Client: What is the target?

Consultant: A relaxase/mobilization nuclease domain-containing protein from Negativicutes, or possibly one domain of it. The site is a largely helical patch of hydrophobic and aromatic side chains with charged neighbours.

Client: The target sequence is: MAIFKIEPHEQYTLKGMLDYISDATVHDNQILFTDALYAINTNPLYDMMIIKLLNCKTAGVQYKQITLSLNEEESERQTDFICLCQEAAWLLYNYTHCQIAYAVHGNTDNLHTHFILNSVSYLDGHKLHLGWQDTAYLKGKINALLQRYNFSLIVSKEYISR

The starting minibinder is: MKYKLKKDKNGLYSEKDILEVFKELKKNFPDKSNSFIAVKVKEFLHNQDVPFEFIIEQLKKKF

Computed backbone of the complex, before any changes:
């Protein structure tokens, strides 16, 4: 089954998290793809900090981290997964109106991607909140993408009961 | 200068340094909007050849 998770805690500062997902030495040179939406890919930190400063919202939660992982058997399909993650990034971007930086990793047996979303929206400066209803909605949309690419789905109680 | 601004191995300032730059600019230009100051922070962050002290001096001549 695929894993889709909104991480409950910040393990790093925003800079630390962005550095972590892009650090090839940590990931055995298996960073397969990186991109950013409404930010410069090579330096998303500065663009994200400017949005916070423009909206006077520099305290509290700094980012949301979302992880998407494939099962081990499907993790040979790197190009297909990269394409899926690009679509997932646009989905998250259009849903949240927050800047996103993400990296696709192949340094484990499971292909996975970390999406780092700014906690302050570029559109209206609101603080991003993703509750259980948002999680359920996003899982449904990600499952539609997974199905289109013929990947295993995220299993949840809502989908099991159908 | 009171604040030591140091880039990391990748040529990036930390969040703390970015916030200190914002605070220092706001202190020197208290009548300017937060949006004006944020734009000047952006200009500083992308102008890697000029020390922050010289940016302050240039802005004081202009504003």
């Amino acid at each position: 089954m695929a894993i889709f998770k909104i991480e409950p805690h910040e393990q790093y500062t925003l800079k630390g998290m962005l550095d972590y997902i892009s650090d090839a030495t940590v990931h055995d040179n298996q960073i397969l793809f990186t991109d950013a939406l409404y930010a410069i890919n090579t330096n998303p930190l500065y663009d994200m900090m400017i949005i916070k400063l423009l909206n006077c919202k520099t305290a509290g939660v700094q980012y949301k981290q979302i992880t998407l992982s494939l099962n081990e058997e499907e993790s040979e399909r790197q190009t297909d997964f990269i394409c899926l993650c690009q679509e997932a990034a646009w989905l998250l971007y259009n849903y949240t109106h927050c800047q996103i930086a993400y990296a696709v990793h192949g340094n484990t047996d499971n292909l996975h991607t970390h999406f780092i979303l700014n906690s302050v929206s570029y559109l209206d400066g609101h603080k991003l909140h993703l509750g259980w209803q948002d999680t359920a909605y996003l899982k449904g949309k990600i499952n539609a993408l997974l199905q289109r690419y013929n990947f295993s789905l995220i299993v949840s109680k809502e989908y099991i009961s159908r | 200068m009171k604040y030591k601004l140091k880039k990391d191995k990748n040529g990036l300032y930390s969040e703390k340094d970015i916030l200190e730059v914002f605070k220092e600019l706001k202190k020197n230009f208290p009548d300017k909007s937060n949006s004006f100051i944020a734009v000047k922070v952006k200009e500083f962050l992308h102008n890697q050849d000029v020390p922050f002290e010289f940016i302050i001096e240039q802005l004081k001549k202009k504003f």

Consultant: All structures and outcomes here come from prediction, with no binding measured.

Client: With that binder as the baseline, what do E15->D and V41->I do?

Consultant: The design scores far below it and cannot be placed reliably. In the baseline, binder E15 hydrogen-bonds to the backbone of target L14 and K15, while binder V41 meets target I50 and L53. Aspartate may fall short, or isoleucine may crowd its neighbours.

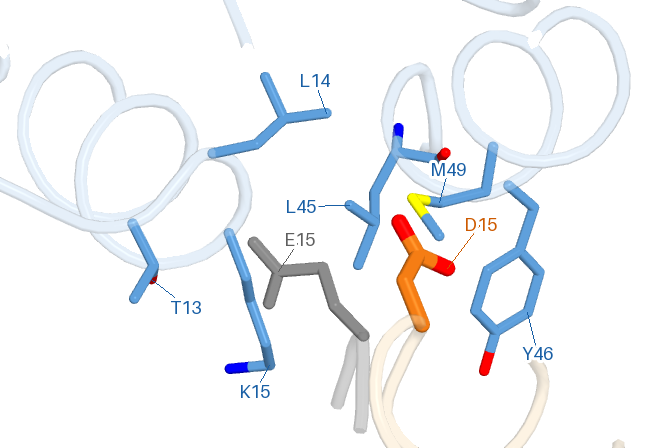
E15->D overlaid on the baseline pose near target L14 and K15, with the old side chain gray, the new orange and the target blue. Here and below, any dashes link polar atoms that lie close in one sampled model; only those that persist from model to model count as bonds in the text.

Client: And D8->K with N10->Q?

Consultant: Predicted affinity decreases, and the pose is uncertain. Binder D8 forms a salt bridge with target K15, though it also lies near target D19; N10 has no stable contact. Lysine would replace that bridge with repulsion, a plausible cause.

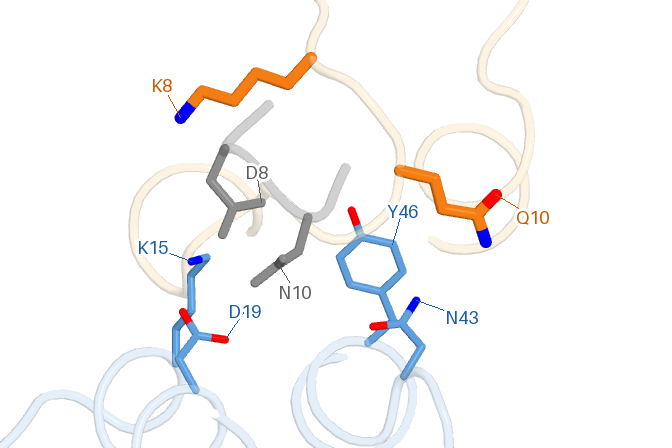
D8->K and N10->Q overlaid on the baseline pose near target K15 and D19.

Client: What about D8->K with L45->M?

Consultant: It underperforms badly in silico, with no dependable pose. Besides giving up the salt bridge, it puts a more flexible chain where binder L45 rests against target Y46. Either could contribute.

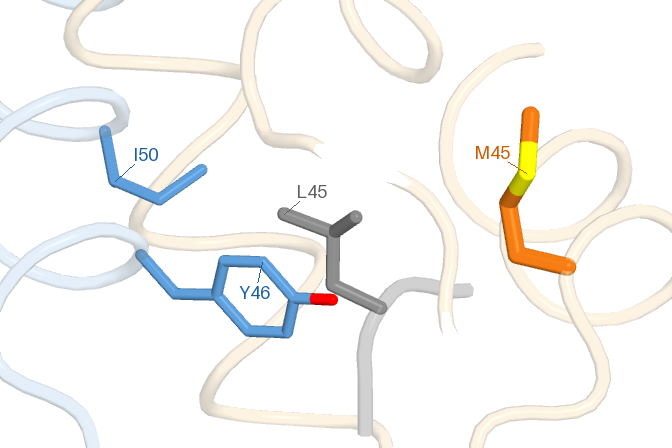
L45->M overlaid on the baseline pose beside target Y46 and I50.

Client: L12->K and E15->K?

Consultant: Predicted affinity decreases sharply, and the binding mode is unresolved. Binder L12 normally touches target N43 and Y46. Lysine there adds charge beside a ring, while at position 15 it cannot accept glutamate's hydrogen bonds.

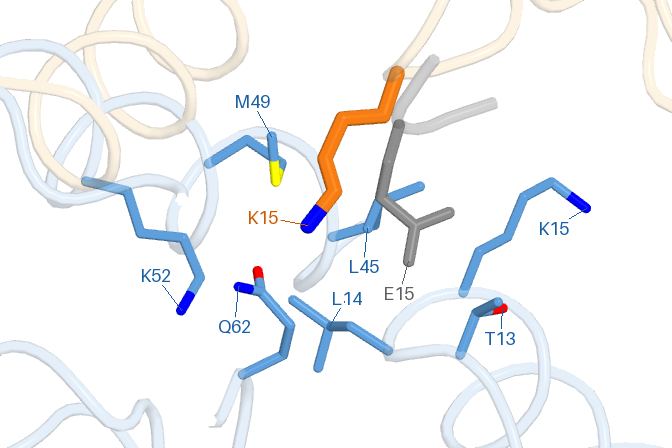
E15->K overlaid on the baseline pose near target L14, K15 and M49.

Client: How about V39->D with H46->Y?

Consultant: This scores far above the baseline and replaces it, so both mutations carry forward. Neither original residue in the binder's second helix has a consistent target contact, nor does D39. Binder Y46, however, lies against target I40 and Y46 and hydrogen-bonds to target D47. Its ring and hydroxyl probably explain the gain, though the mutations are not separated.

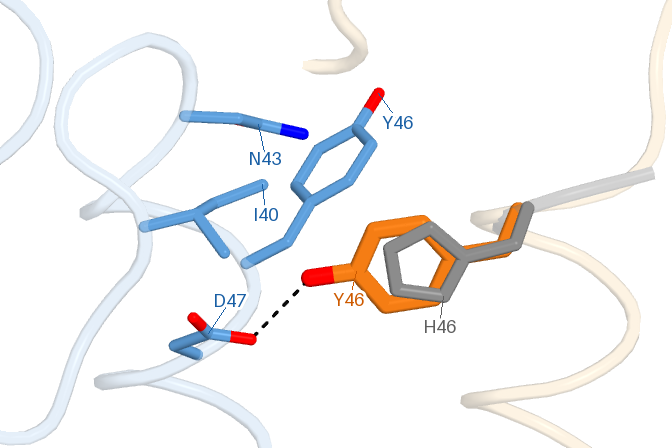
H46->Y among target I40, N43, Y46 and D47.

Client: From there, D8->N and Y46->V?

Consultant: The result falls far below the new baseline, and its placement is unreliable. Asparagine lacks the charge for a salt bridge with target K15, and valine has neither tyrosine's reach nor its hydroxyl for target D47.

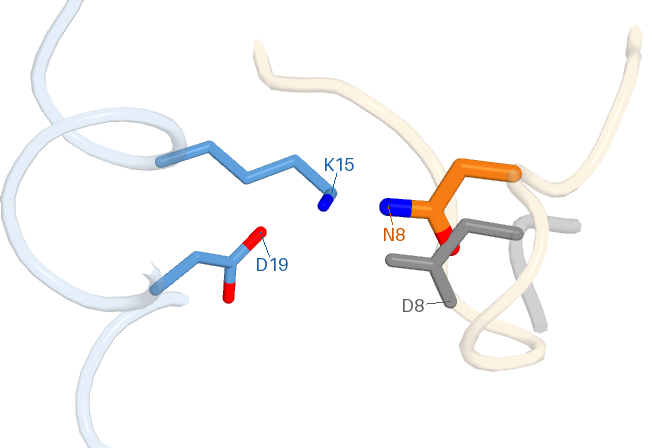
D8->N near target K15 and D19.

Client: What happens with E15->L and Y46->A?

Consultant: Predicted affinity decreases steeply, leaving no trustworthy pose. Leucine cannot make binder E15's hydrogen bonds to the target backbone, and alanine removes the ring that meets target I40 and Y46. Both losses may matter.

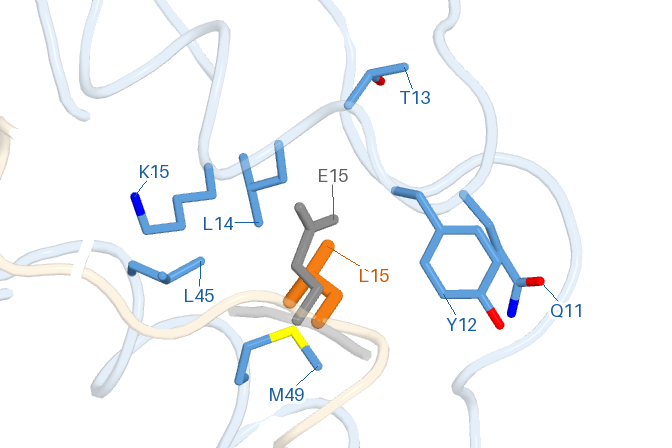
E15->L overlaid on the baseline pose near target Y12, L14, K15 and M49.

Client: L12->M together with A38->H?

Consultant: That design underperforms heavily in silico, and where it sits is unclear. Binder L12 touches target Y46 in the baseline, and A38 nestles against target L53 and L54. A bulkier, polar histidine may not fit there, although methionine could share the blame.

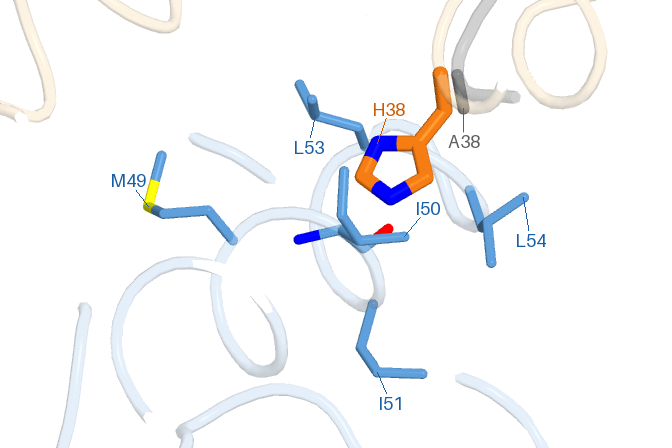
A38->H overlaid on the baseline pose by target I50, L53 and L54.

Client: And L19->S with F22->L?

Consultant: It scores far below the baseline, without a settled pose. In the binder's first helix, L19 covers target M49 and T58, and F22 meets target L53. Shrinking both presumably leaves this mostly nonpolar surface poorly covered.

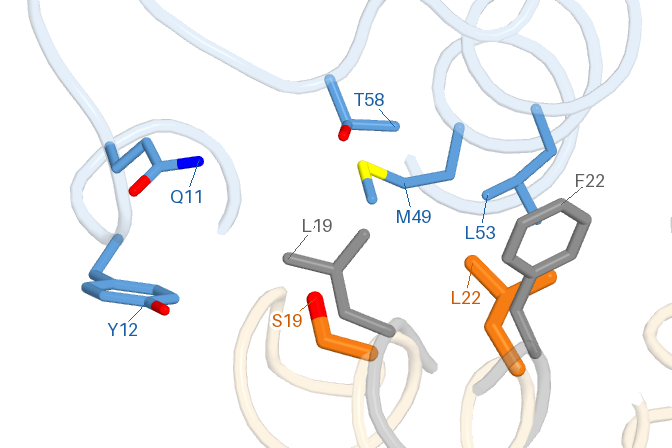
L19->S and F22->L overlaid on the baseline pose near target M49, L53 and T58.

Client: What about E15->Q and L19->M?

Consultant: There is a large decrease in predicted affinity, and the pose is doubtful. Glutamine keeps binder E15's length but loses its charge, perhaps weakening the hold on the target backbone. Methionine also changes the shape presented to target M49 and T58, so charge is not isolated.

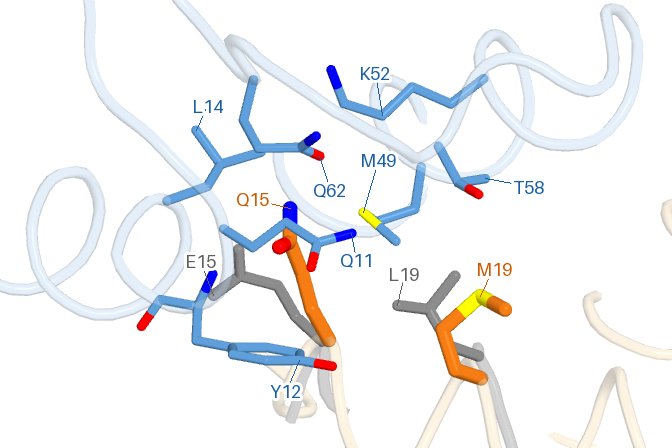
E15->Q and L19->M overlaid on the baseline pose near target L14, M49 and T58.

Client: How do L12->I and F54->K fare?

Consultant: The design outperforms the baseline in silico and takes its place, with both mutations kept. Binder I12 retains leucine's contact with target Y46 and adds target K15, while binder Y13 now also leans on target Y46. Position 54 has no persistent target contact before or after. A better-seated loop may be responsible, but an indirect effect of K54 remains possible.

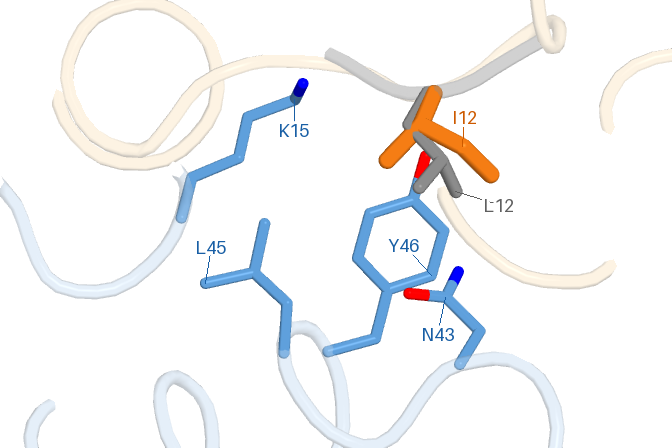
L12->I beside target K15, N43, L45 and Y46.

Client: Then I12->L with L19->Y?

Consultant: Predicted affinity decreases greatly. Binder L12 loses target K15, and Y13 stops leaning on target Y46. Binder Y19 keeps target M49 and T58, reaches L53 and hydrogen-bonds to Q62, yet more contacts do not ensure a better design. The loop's losses, the ring's bulk or both could be at fault.

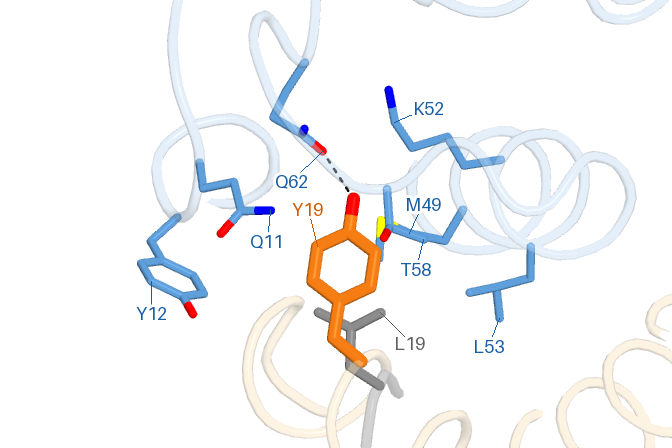
L19->Y near target M49, L53, T58 and Q62.

Client: E15->Y and Y46->I?

Consultant: This lands far below the baseline, with no reliable placement. A bulky ring replaces the carboxylate that holds the backbone of target L14 and K15, and isoleucine cannot hydrogen-bond to target D47. Either loss could unseat the binder.

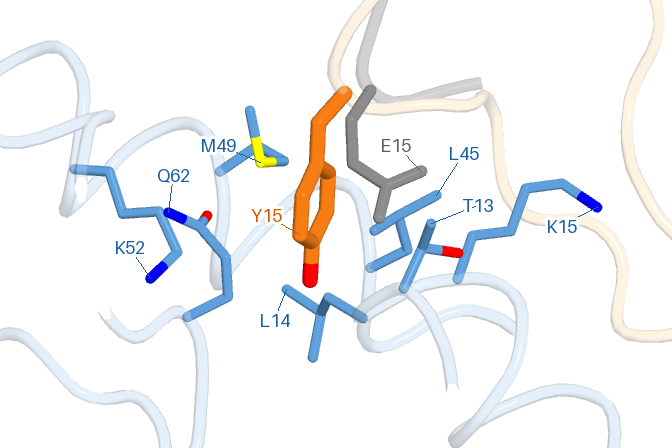
E15->Y overlaid on the baseline pose near target L14, K15 and M49.

Client: What of F22->Y with V41->M?

Consultant: It underperforms by a wide margin in silico. Binder Y22 still touches target L53, and M41 still meets target I50 and L53. Binder I18 gains target L45, while binder N34 loses target C56. The larger side chains may shift the helices, but these contacts hardly explain so large a drop.

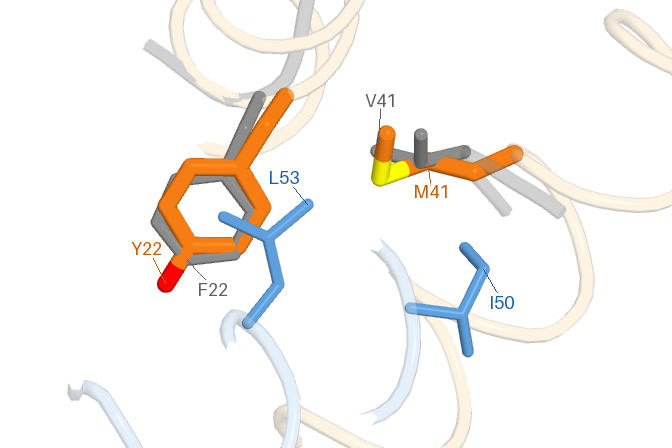
F22->Y and V41->M against target I50 and L53.

Client: And L19->I with F63->Y?

Consultant: It scores about level with the baseline, which stays. Binder I19 touches target M49 and T58 just as leucine does, and position 63 has no steady contact with either ring. A similarly sized aliphatic residue seems acceptable at 19.

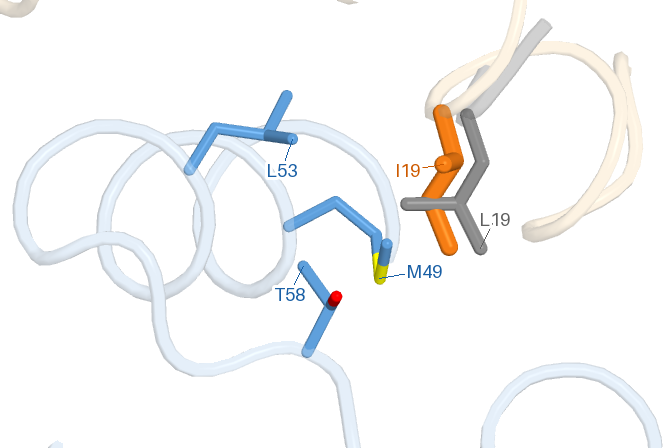
L19->I near target M49, L53 and T58.

Client: What about L19->I with Q48->P?

Consultant: Predicted affinity is essentially unchanged, so neither mutation is kept. Binder I19 again preserves leucine's contacts. Proline drops binder Q48's hydrogen bond to target Y46, suggesting that this bond contributes little.

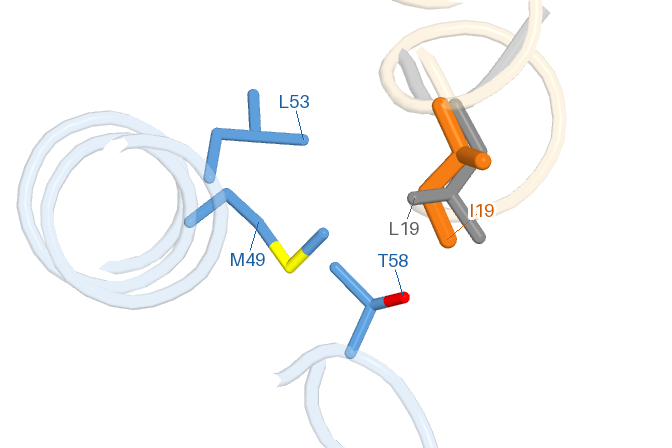
L19->I with target M49, L53 and T58 around it.

Client: Which design is best overall?

Consultant: The one carrying L12->I, V39->D, H46->Y and F54->K. It scores far above the start, with a confidently predicted interface.

Its sequence is: MKYKLKKDKNGIYSEKDILEVFKELKKNFPDKSNSFIADKVKEFLYNQDVPFEKIIEQLKKKF

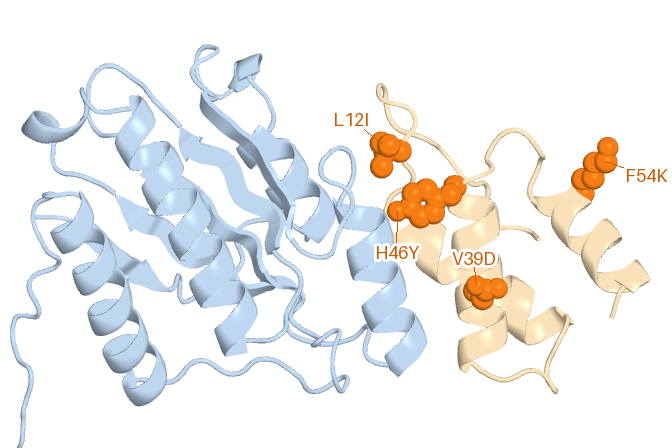
The whole final complex, with the target pale blue, the binder pale orange and side chains differing from the start as orange spheres.

Client: So what does this target want from a binder?

Consultant: The predictions favor a snug hydrophobic face: binder I18, leucine or isoleucine at 19, F22, a small A38, V41 and L45, together covering target Y46, M49, I50, L53 and L54. Around it, they favor E15 for the backbone of target L14 and K15, an acidic D8 for target K15, I12 against target K15 and Y46, and tyrosine at binder position 46 for target I40, Y46 and D47.

They argue against removing the charge at binder 8 or 15, shortening E15, replacing binder Y46 with small or aliphatic residues, shrinking 19 and 22, or adding bulk at 19, 22, 38 or 41. Because the mutations come in pairs, each single-position preference remains an inference.